Biochemist: The target is a helix-turn-helix transcriptional regulator from Enterobacteriaceae, and the binder is a 64-residue minibinder.

Target: MTGFELRLWRRGFDWSQERAAEELGISVRSYITYESHEPPRIIALAALALEKKVNGRSDTDFLKWRQEHKLTQTNAAKMLGVSLRCYIDYEKIKAPYFACLAIHALEGANKFLI

Starting binder: MEEAKREVDEIAARPEATQEGRERLLQLYAIFDAVGDQEGIRRTFRAHMTYLAALMFREIAENQ

The two are predicted to dock like this:
């Protein structure tokens, strides 16, 4: 997903940049940067979850999700497009909302489970 | 404009999302945007998001 395509995503909802940042659970400054460059994969996944009208859950169990899919921490981090350190923190500490949205997008896809 | 909307629906119904289909949807978006066809913009947005999702999940699966 390019920054231009992220802008199209936001405009598809008729949202301001401030509203889109709020819906993703990030700062508006970070959102503006992503439209100007390229969003991280985890942000692109979160945007896809919102397009499918997945209501936000902030309590995703990342350890359980990873183990159910028989993933290493390294592979899970690669799938989300985050560093291994960042992913390990998601398992230990409450993950940010956009990370929870990203997991819902991946679970909804089903294709990489087959 | 109705012909362009049918093309969006045809691309969206394809069994496999391709980079060519993604690029064509962006061209169709530009057509609808130029004439101010809000329904065409919204329809093309939905199809394009579906293409982005399919291509992204395929890439993730191939790198596992």
């Amino acid at each position: 997903m390019t920054g231009f395509e992220l802008r199209l995503w936001r405009r598809g909802f008729d949202w301001s940049q401030e509203r889109a940042a709020e819906e993703l659970g990030i700062s508006v400054r970070s959102y503006i940067t992503y439209e100007s460059h390229e969003p991280p994969r985890i942000i692109a996944l979160a945007a896809l979850a919102l397009e499918k009208k997945v209501n936000g859950r902030s309590d995703t169990d990342f350890l359980k999700w990873r183990q159910e899919h028989k993933l290493t921490q390294t592979n899970a981090a690669k799938m989300l497009g985050v560093s291994l350190r960042c992913y390990i923190d998601y398992e230990k500490i409450k993950a940010p909302y956009f990370a929870c949205l990203a997991i819902h997008a991946l679970e909804g896809a089903n294709k990489f489970l087959i | 404009m109705e012909e362009a909307k049918r093309e969006v629906d045809e691309i969206a119904a394809r069994p496999e999302a391709t980079q060519e289909g993604r690029e064509r949807l962006l061209q169709l978006y530009a057509i609808f945007d130029a004439v101010g066809d809000q329904e065409g913009i919204r329809r093309t947005f939905r199809a394009h998001m579906t293409y982005l999702a399919a291509l992204m999940f395929r890439e993730i699966a191939e790198n596992q």

Where do they meet?

Structural biologist: At a mostly helical site, where binder helices 2 and 3 cover the target's hydrophobic Leu8, Trp9, Leu45 and Leu48 and charged residues such as Glu5. All structures and binding effects here are computed predictions, not laboratory measurements.

Biochemist: What does the binder mutation T50R do?

Structural biologist: Thr50, on helix 3, has no consistent contact with the target. Predicted affinity is essentially unchanged. Arginine finds no lasting partner either, and the starting design remains our baseline.

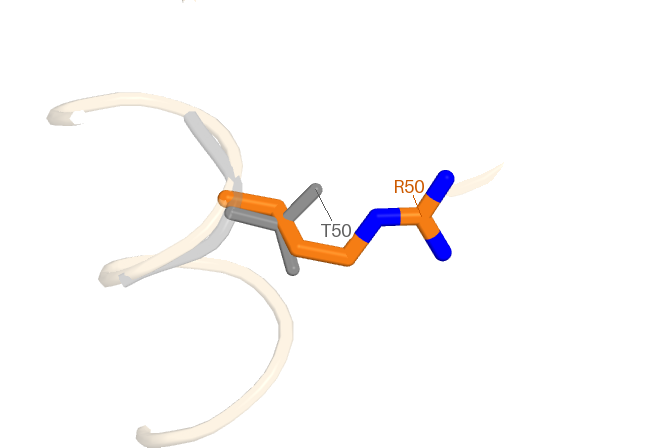
T50R, with the old side chain gray and the new orange; target residues, blue in close-ups, are too distant to appear here. Throughout, dashed lines are the polar contacts of just the one model drawn; the text goes by what most predictions agree on, which may be fewer bonds.

Biochemist: And Y29F?

Structural biologist: Tyr29, on helix 2, rests against target Leu8. The variant is predicted to bind more tightly and becomes the baseline. Phe29 touches target Phe4, Arg7, Leu8 and Arg11. Binder Asp33 gains a salt bridge to Arg7, while binder Gln38 hydrogen-bonds to Arg11's backbone and Ile41 leans on that same arginine. Losing the hydroxyl probably lets the ring settle in without burying a polar group.

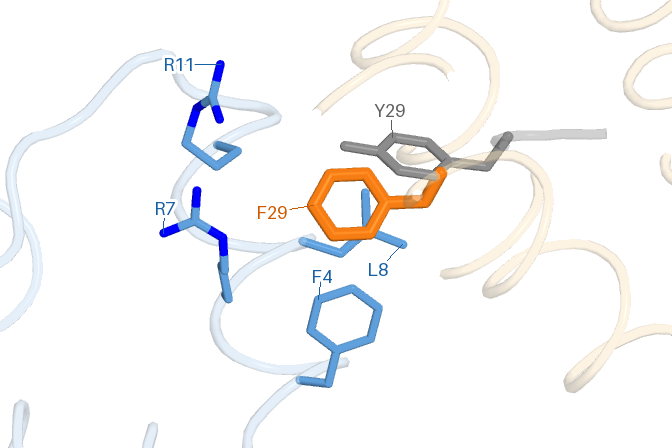
Y29F beside target Phe4, Arg7, Leu8 and Arg11.

Biochemist: What about H48Y/F57Y, on helix 3?

Structural biologist: His48 hydrogen-bonds to target Glu5 and touches Leu8; Phe57 lies against target Leu45, Leu48, Ala105, Leu106 and Ala109. Predicted binding is far weaker, with no reliable placement of the binder. Tyrosine may be too large at 48 or too polar at 57, but the effects aren't separated.

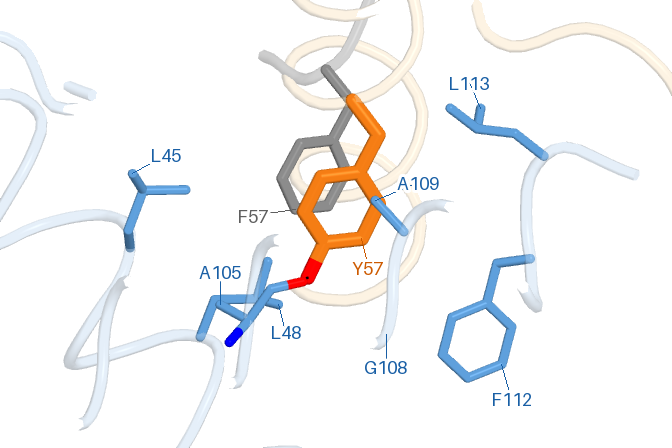
F57Y among target residues including Leu45, Leu48, Ala105 and Ala109.

Biochemist: How does F45Y/N63Y fare?

Structural biologist: On helix 3, Phe45 contacts target Trp9, Gly12, Phe13 and Glu51, while Asn63 grazes target Lys78. The calculation disfavors the pair. Tyr45 adds target Leu8, Tyr63 lies against Lys78 and Met79, and binder Ile60 reaches Leu106. These added contacts don't explain the decline.

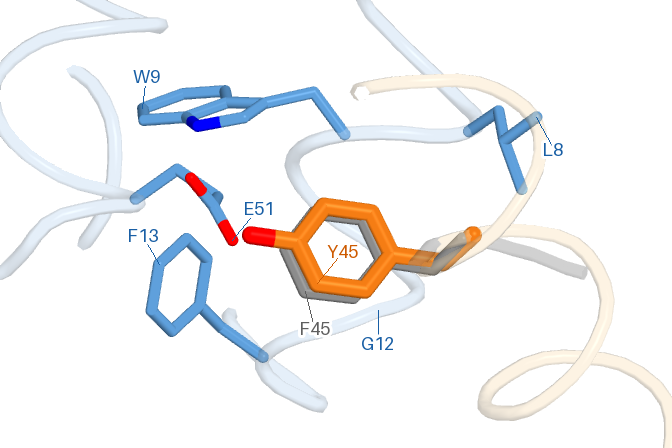
F45Y with target Leu8, Trp9, Gly12, Phe13 and Glu51.

Biochemist: And I41N/F45Y?

Structural biologist: Ile41, also on helix 3, touches target Arg11, and Phe45 covers the Trp9 patch. Predicted affinity decreases. Tyr45 hydrogen-bonds to target Glu51 and Trp9's backbone, but Asn41 loses hold of the target. Binder Phe29 slips off Arg7 and Arg11, and Asp33 loses its bridge to Arg7. The new hydrogen bonds apparently don't repay the losses.

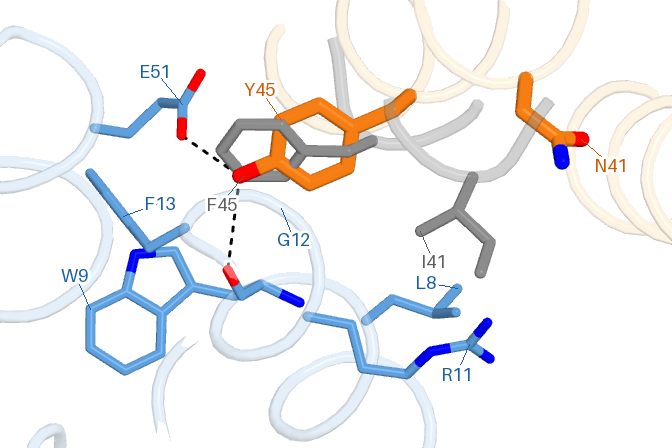
I41N/F45Y near target residues including Trp9, Arg11 and Glu51.

Biochemist: What happens with I60V?

Structural biologist: Ile60, late in helix 3, spans target Arg41 and Met79. Shortening it is expected to hurt. Valine keeps only Met79, suggesting that isoleucine's extra carbon supplies useful reach.

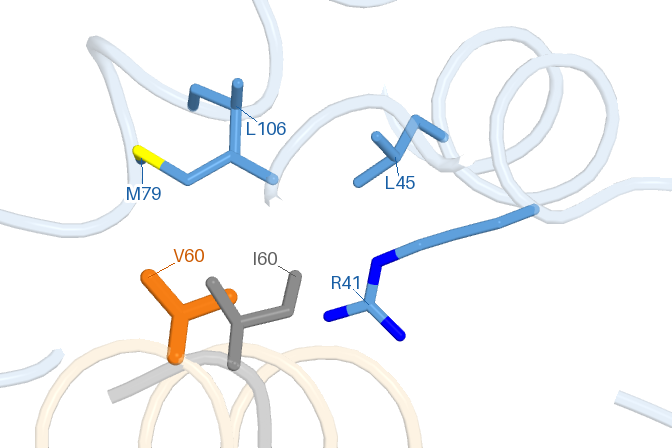
I60V with target Arg41, Leu45, Met79 and Leu106.

Biochemist: What about F29I/D33W, on helix 2?

Structural biologist: Phe29 sits among target Phe4, Arg7, Leu8 and Arg11, and Asp33 pairs with both arginines. This variant is predicted to bind more weakly. Ile29 keeps only Leu8; Trp33 touches Leu8 and Arg11 but cannot form salt bridges. Binder Gln38 and Ile41 also release Arg11. Losing the ring, the charge or both could be responsible.

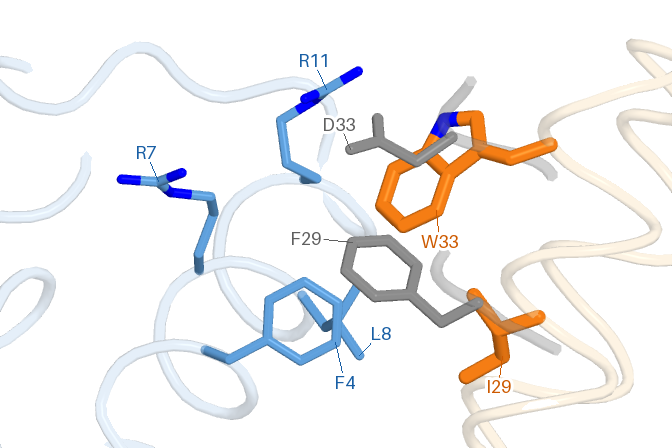
F29I/D33W facing target Phe4, Arg7, Leu8 and Arg11.

Biochemist: And R22W/I41T?

Structural biologist: Arg22, on helix 2, forms a salt bridge with target Glu5, and Ile41 meets target Arg11. Predicted affinity decreases sharply, and no dependable bound arrangement emerges. The pair removes a complementary charge and shrinks a hydrophobic side chain; either might matter.

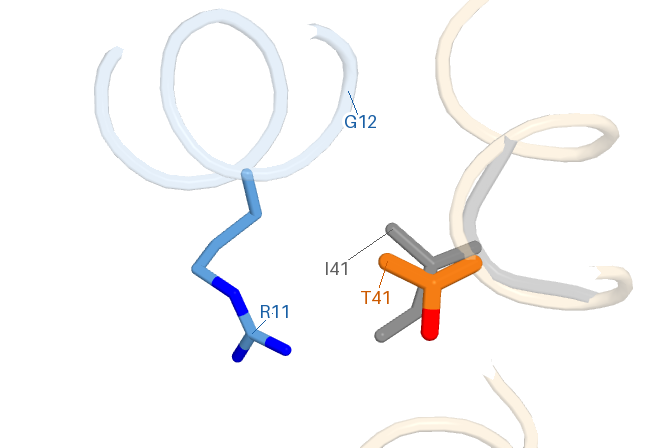
I41T, laid onto the earlier design's pose, with target Arg11 and Gly12.

Biochemist: What does F29A do?

Structural biologist: It removes the ring lying between target Phe4, Arg7, Leu8 and Arg11. Predicted binding is weaker. Alanine reaches only Leu8, and although binder Leu26 picks up Phe4 and Leu52 picks up Glu5, a methyl group probably leaves too much space unfilled.

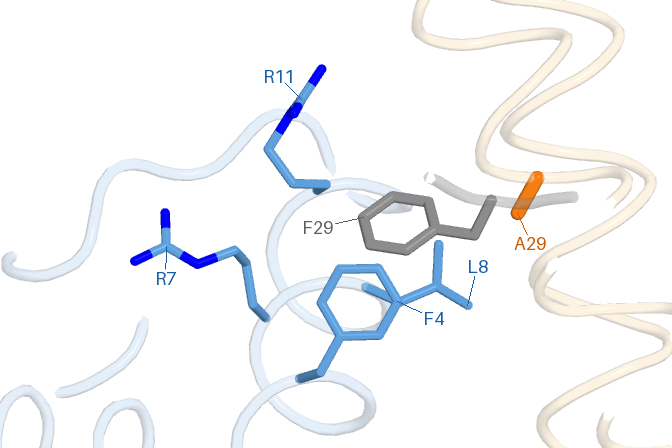
F29A with target Phe4, Arg7, Leu8 and Arg11.

Biochemist: How about F45W?

Structural biologist: Phe45 meets target Trp9, Gly12, Phe13 and Glu51. Enlarging it is disfavored by the calculation. Tryptophan retains those partners, adding Leu8 and a hydrogen bond to Trp9's backbone, but binder Met49 loses target Leu48. The bulk may disturb neighboring packing.

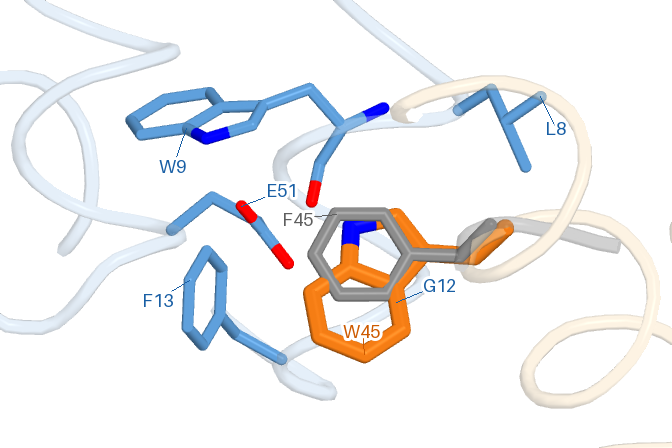
F45W against target Leu8, Trp9, Gly12, Phe13 and Glu51.

Biochemist: And F29M?

Structural biologist: A flexible chain replaces the ring touching target Phe4, Leu8 and the two arginines. That is expected to hurt. Met29 holds only Leu8, binder Asp33 loses Arg7, and Gln38 and Ile41 lose Arg11. Hydrophobicity alone seems insufficient; the flat ring may help position the arginines.

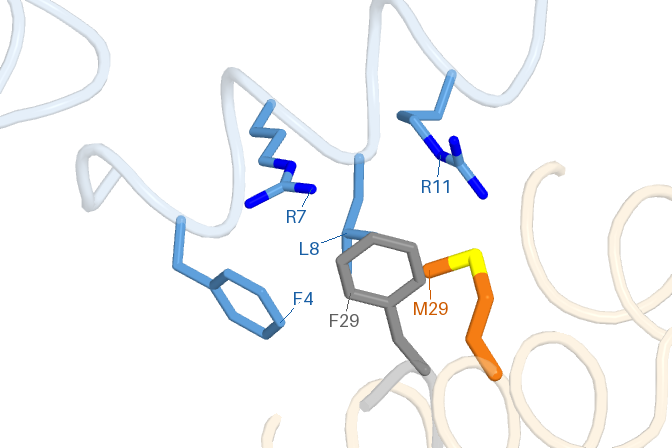
F29M beside target Phe4, Arg7, Leu8 and Arg11.

Biochemist: What about F29V?

Structural biologist: Valine replaces the same ring in the target's Phe4 to Arg11 patch. Predicted affinity decreases. The binder's placement is too uncertain to assign contacts, but a short, branched side chain plausibly cannot span that patch.

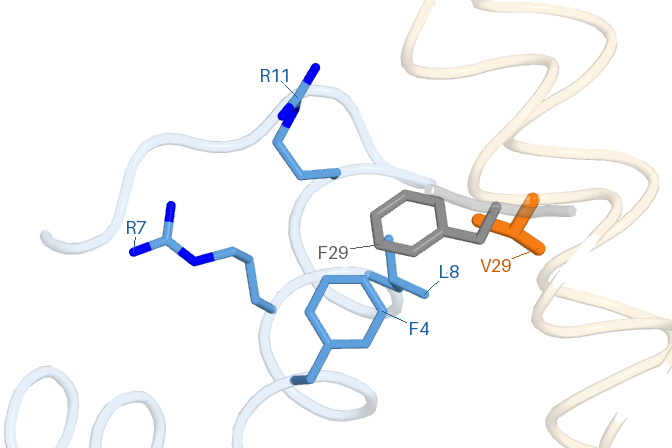
F29V near target Phe4, Arg7, Leu8 and Arg11.

Biochemist: What does F45Y do on its own?

Structural biologist: It adds a hydroxyl to the ring contacting target Trp9, Gly12, Phe13 and Glu51. The variant is predicted to bind more weakly, without a trustworthy geometry. As with tryptophan, extra size may be the problem.

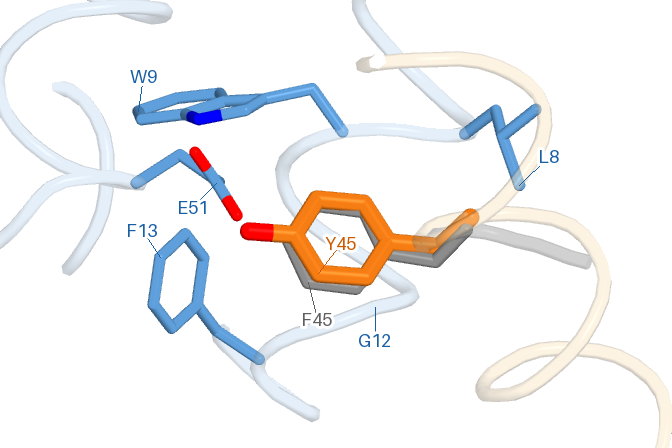
F45Y beside target Leu8, Trp9, Gly12, Phe13 and Glu51.

Biochemist: And H48R?

Structural biologist: His48 lies against target Glu5 and Leu8, hydrogen-bonding to the glutamate. The calculation strongly disfavors arginine and leaves the complex poorly defined. A positive charge near Glu5 sounds attractive, but histidine's compact shape may matter more, which would also fit H48Y/F57Y.

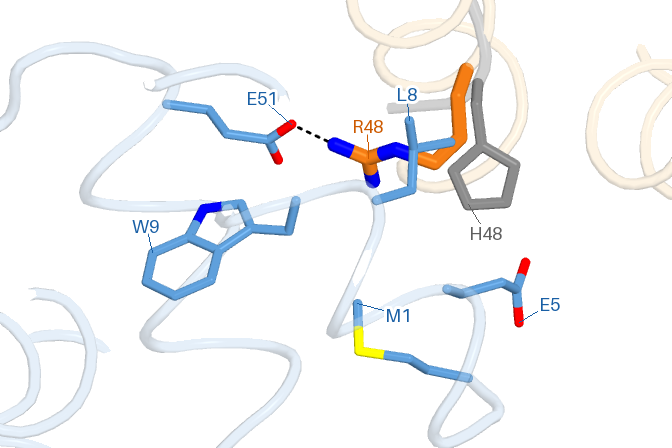
H48R with target Met1, Glu5, Leu8, Trp9 and Glu51.

Biochemist: How does D33E/F45Q fare?

Structural biologist: In the baseline, still carrying only Y29F, Asp33 bridges target Arg7 and Arg11, and Phe45 covers the Trp9 patch. Predicted binding is stronger, so both mutations carry forward. Glu33 keeps the bridges and also rests against Arg11. Gln45 touches target Leu8, Trp9 and Gly12 and hydrogen-bonds to Trp9's backbone. Binder Leu26, Thr44 and Met49 gain target Phe4, Leu8 and Met1, respectively. Tyrosine and tryptophan can make that hydrogen bond too, but glutamine may offer it without crowding. This pair alone cannot assign the credit.

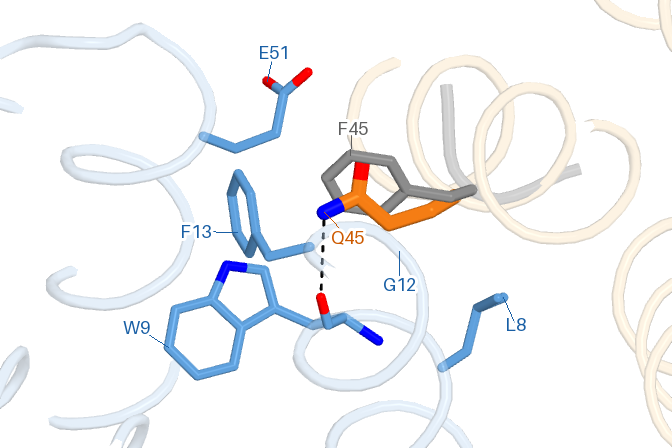
F45Q with target Leu8, Trp9, Gly12, Phe13 and Glu51.

Biochemist: What about F29N on that baseline?

Structural biologist: Phe29 still contacts target Phe4, Arg7, Leu8 and Arg11. Predicted affinity decreases greatly. Asn29 retains only Leu8, and binder Glu33 no longer nestles against Arg11. Gains elsewhere, including a hydrogen bond from Gln45 to target Glu51, don't compensate. A small amide is probably a poor substitute for a broad nonpolar face.

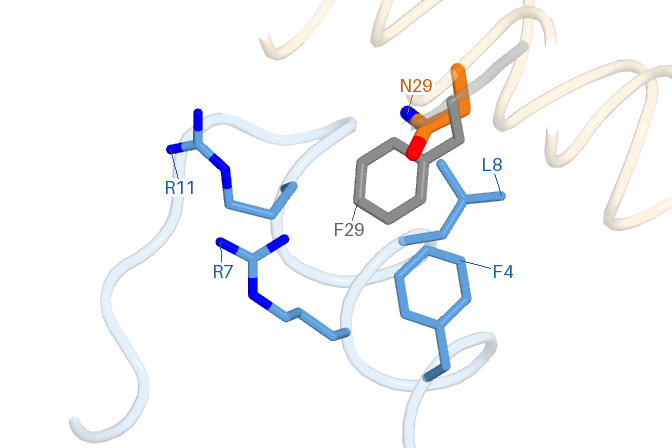
F29N facing target Phe4, Arg7, Leu8 and Arg11.

Biochemist: And the reversal E33D?

Structural biologist: Glu33 pairs with target Arg7 and Arg11 and lies along the latter. Predicted binding is about the same, so the baseline keeps glutamate. Aspartate loses the packing but preserves the salt bridges. Charge seems to matter more than length here, which points to F45Q as the source of the earlier gain.

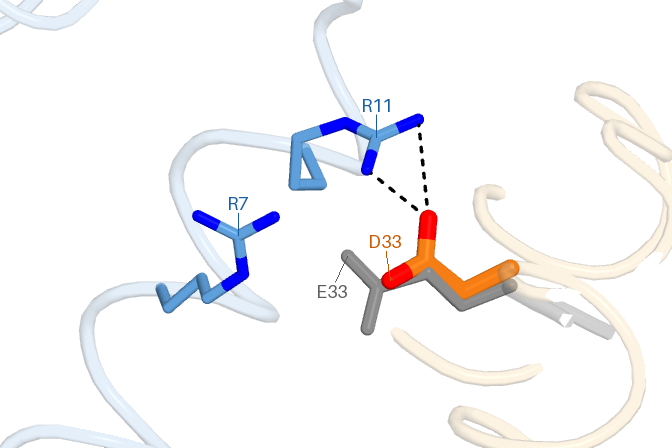
E33D with target Arg7 and Arg11.

Biochemist: What does A4Y/T50R do?

Structural biologist: Ala4, on helix 1, has no persistent target partner, and Thr50 only brushes target Lys52. The pair is favored by the calculation and becomes the baseline. Neither new side chain holds on to the target, while binder Met49 loses Met1 and Phe57 loses Leu48, so contacts don't explain the gain. T50R alone makes little difference in the starting design, but neither mutation is isolated in this background.

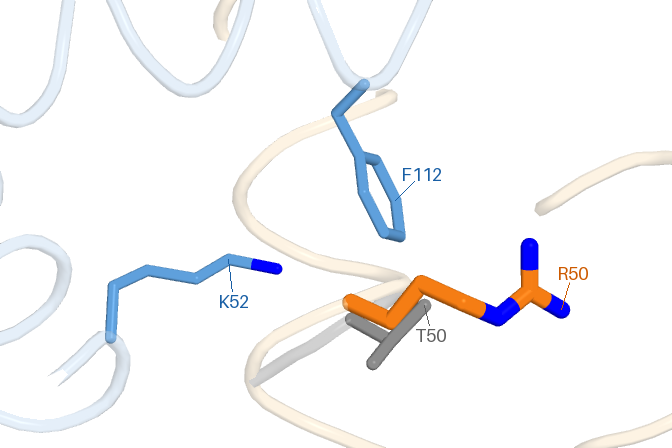
T50R with target Lys52 and Phe112.

Biochemist: Which design is best overall?

Structural biologist: That one, A4Y/Y29F/D33E/F45Q/T50R. It is predicted to bind far more tightly than the start, with a confidently modelled interface.

Final binder: MEEYKREVDEIAARPEATQEGRERLLQLFAIFEAVGDQEGIRRTQRAHMRYLAALMFREIAENQ

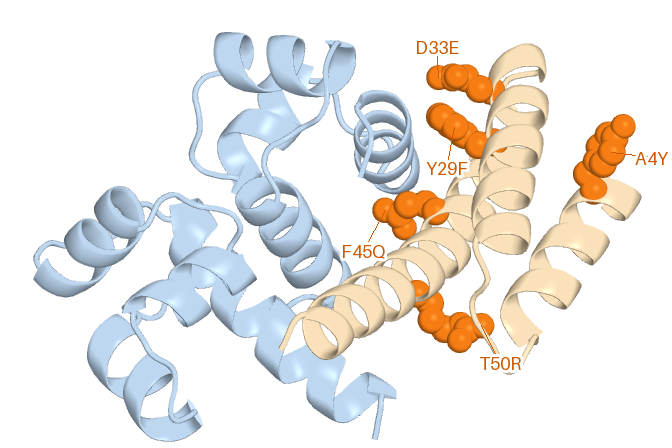
The final complex, with the target pale blue, the binder pale orange and side chains that differ from the start as orange spheres.

Biochemist: So what does this target want from a binder?

Structural biologist: The predictions favor phenylalanine at binder position 29, set among target Phe4, Arg7, Leu8 and Arg11. Around it, they favor an acidic residue at 33 for the arginines, with binder Gln38 and Ile41 supporting Arg11. Glutamine is preferred at 45, by the backbone of target Trp9, while binder His48 and Arg22 engage target Glu5. The evidence for Arg22, Ile41 and the charge at 33 rests on paired mutations.

Farther along helix 3, binder Met49, Ala53, Met56 and Phe57 cover a hydrophobic target surface that includes Leu45, Leu48, Ala109 and Leu113, though none is varied alone. At 60, beside target Met79, isoleucine is favored over valine.

The predictions argue against smaller, nonaromatic or more polar residues at 29, larger aromatics at 45 and arginine at 48. Extra contacts alone are a poor guide, since several variants gain them while predicted affinity decreases.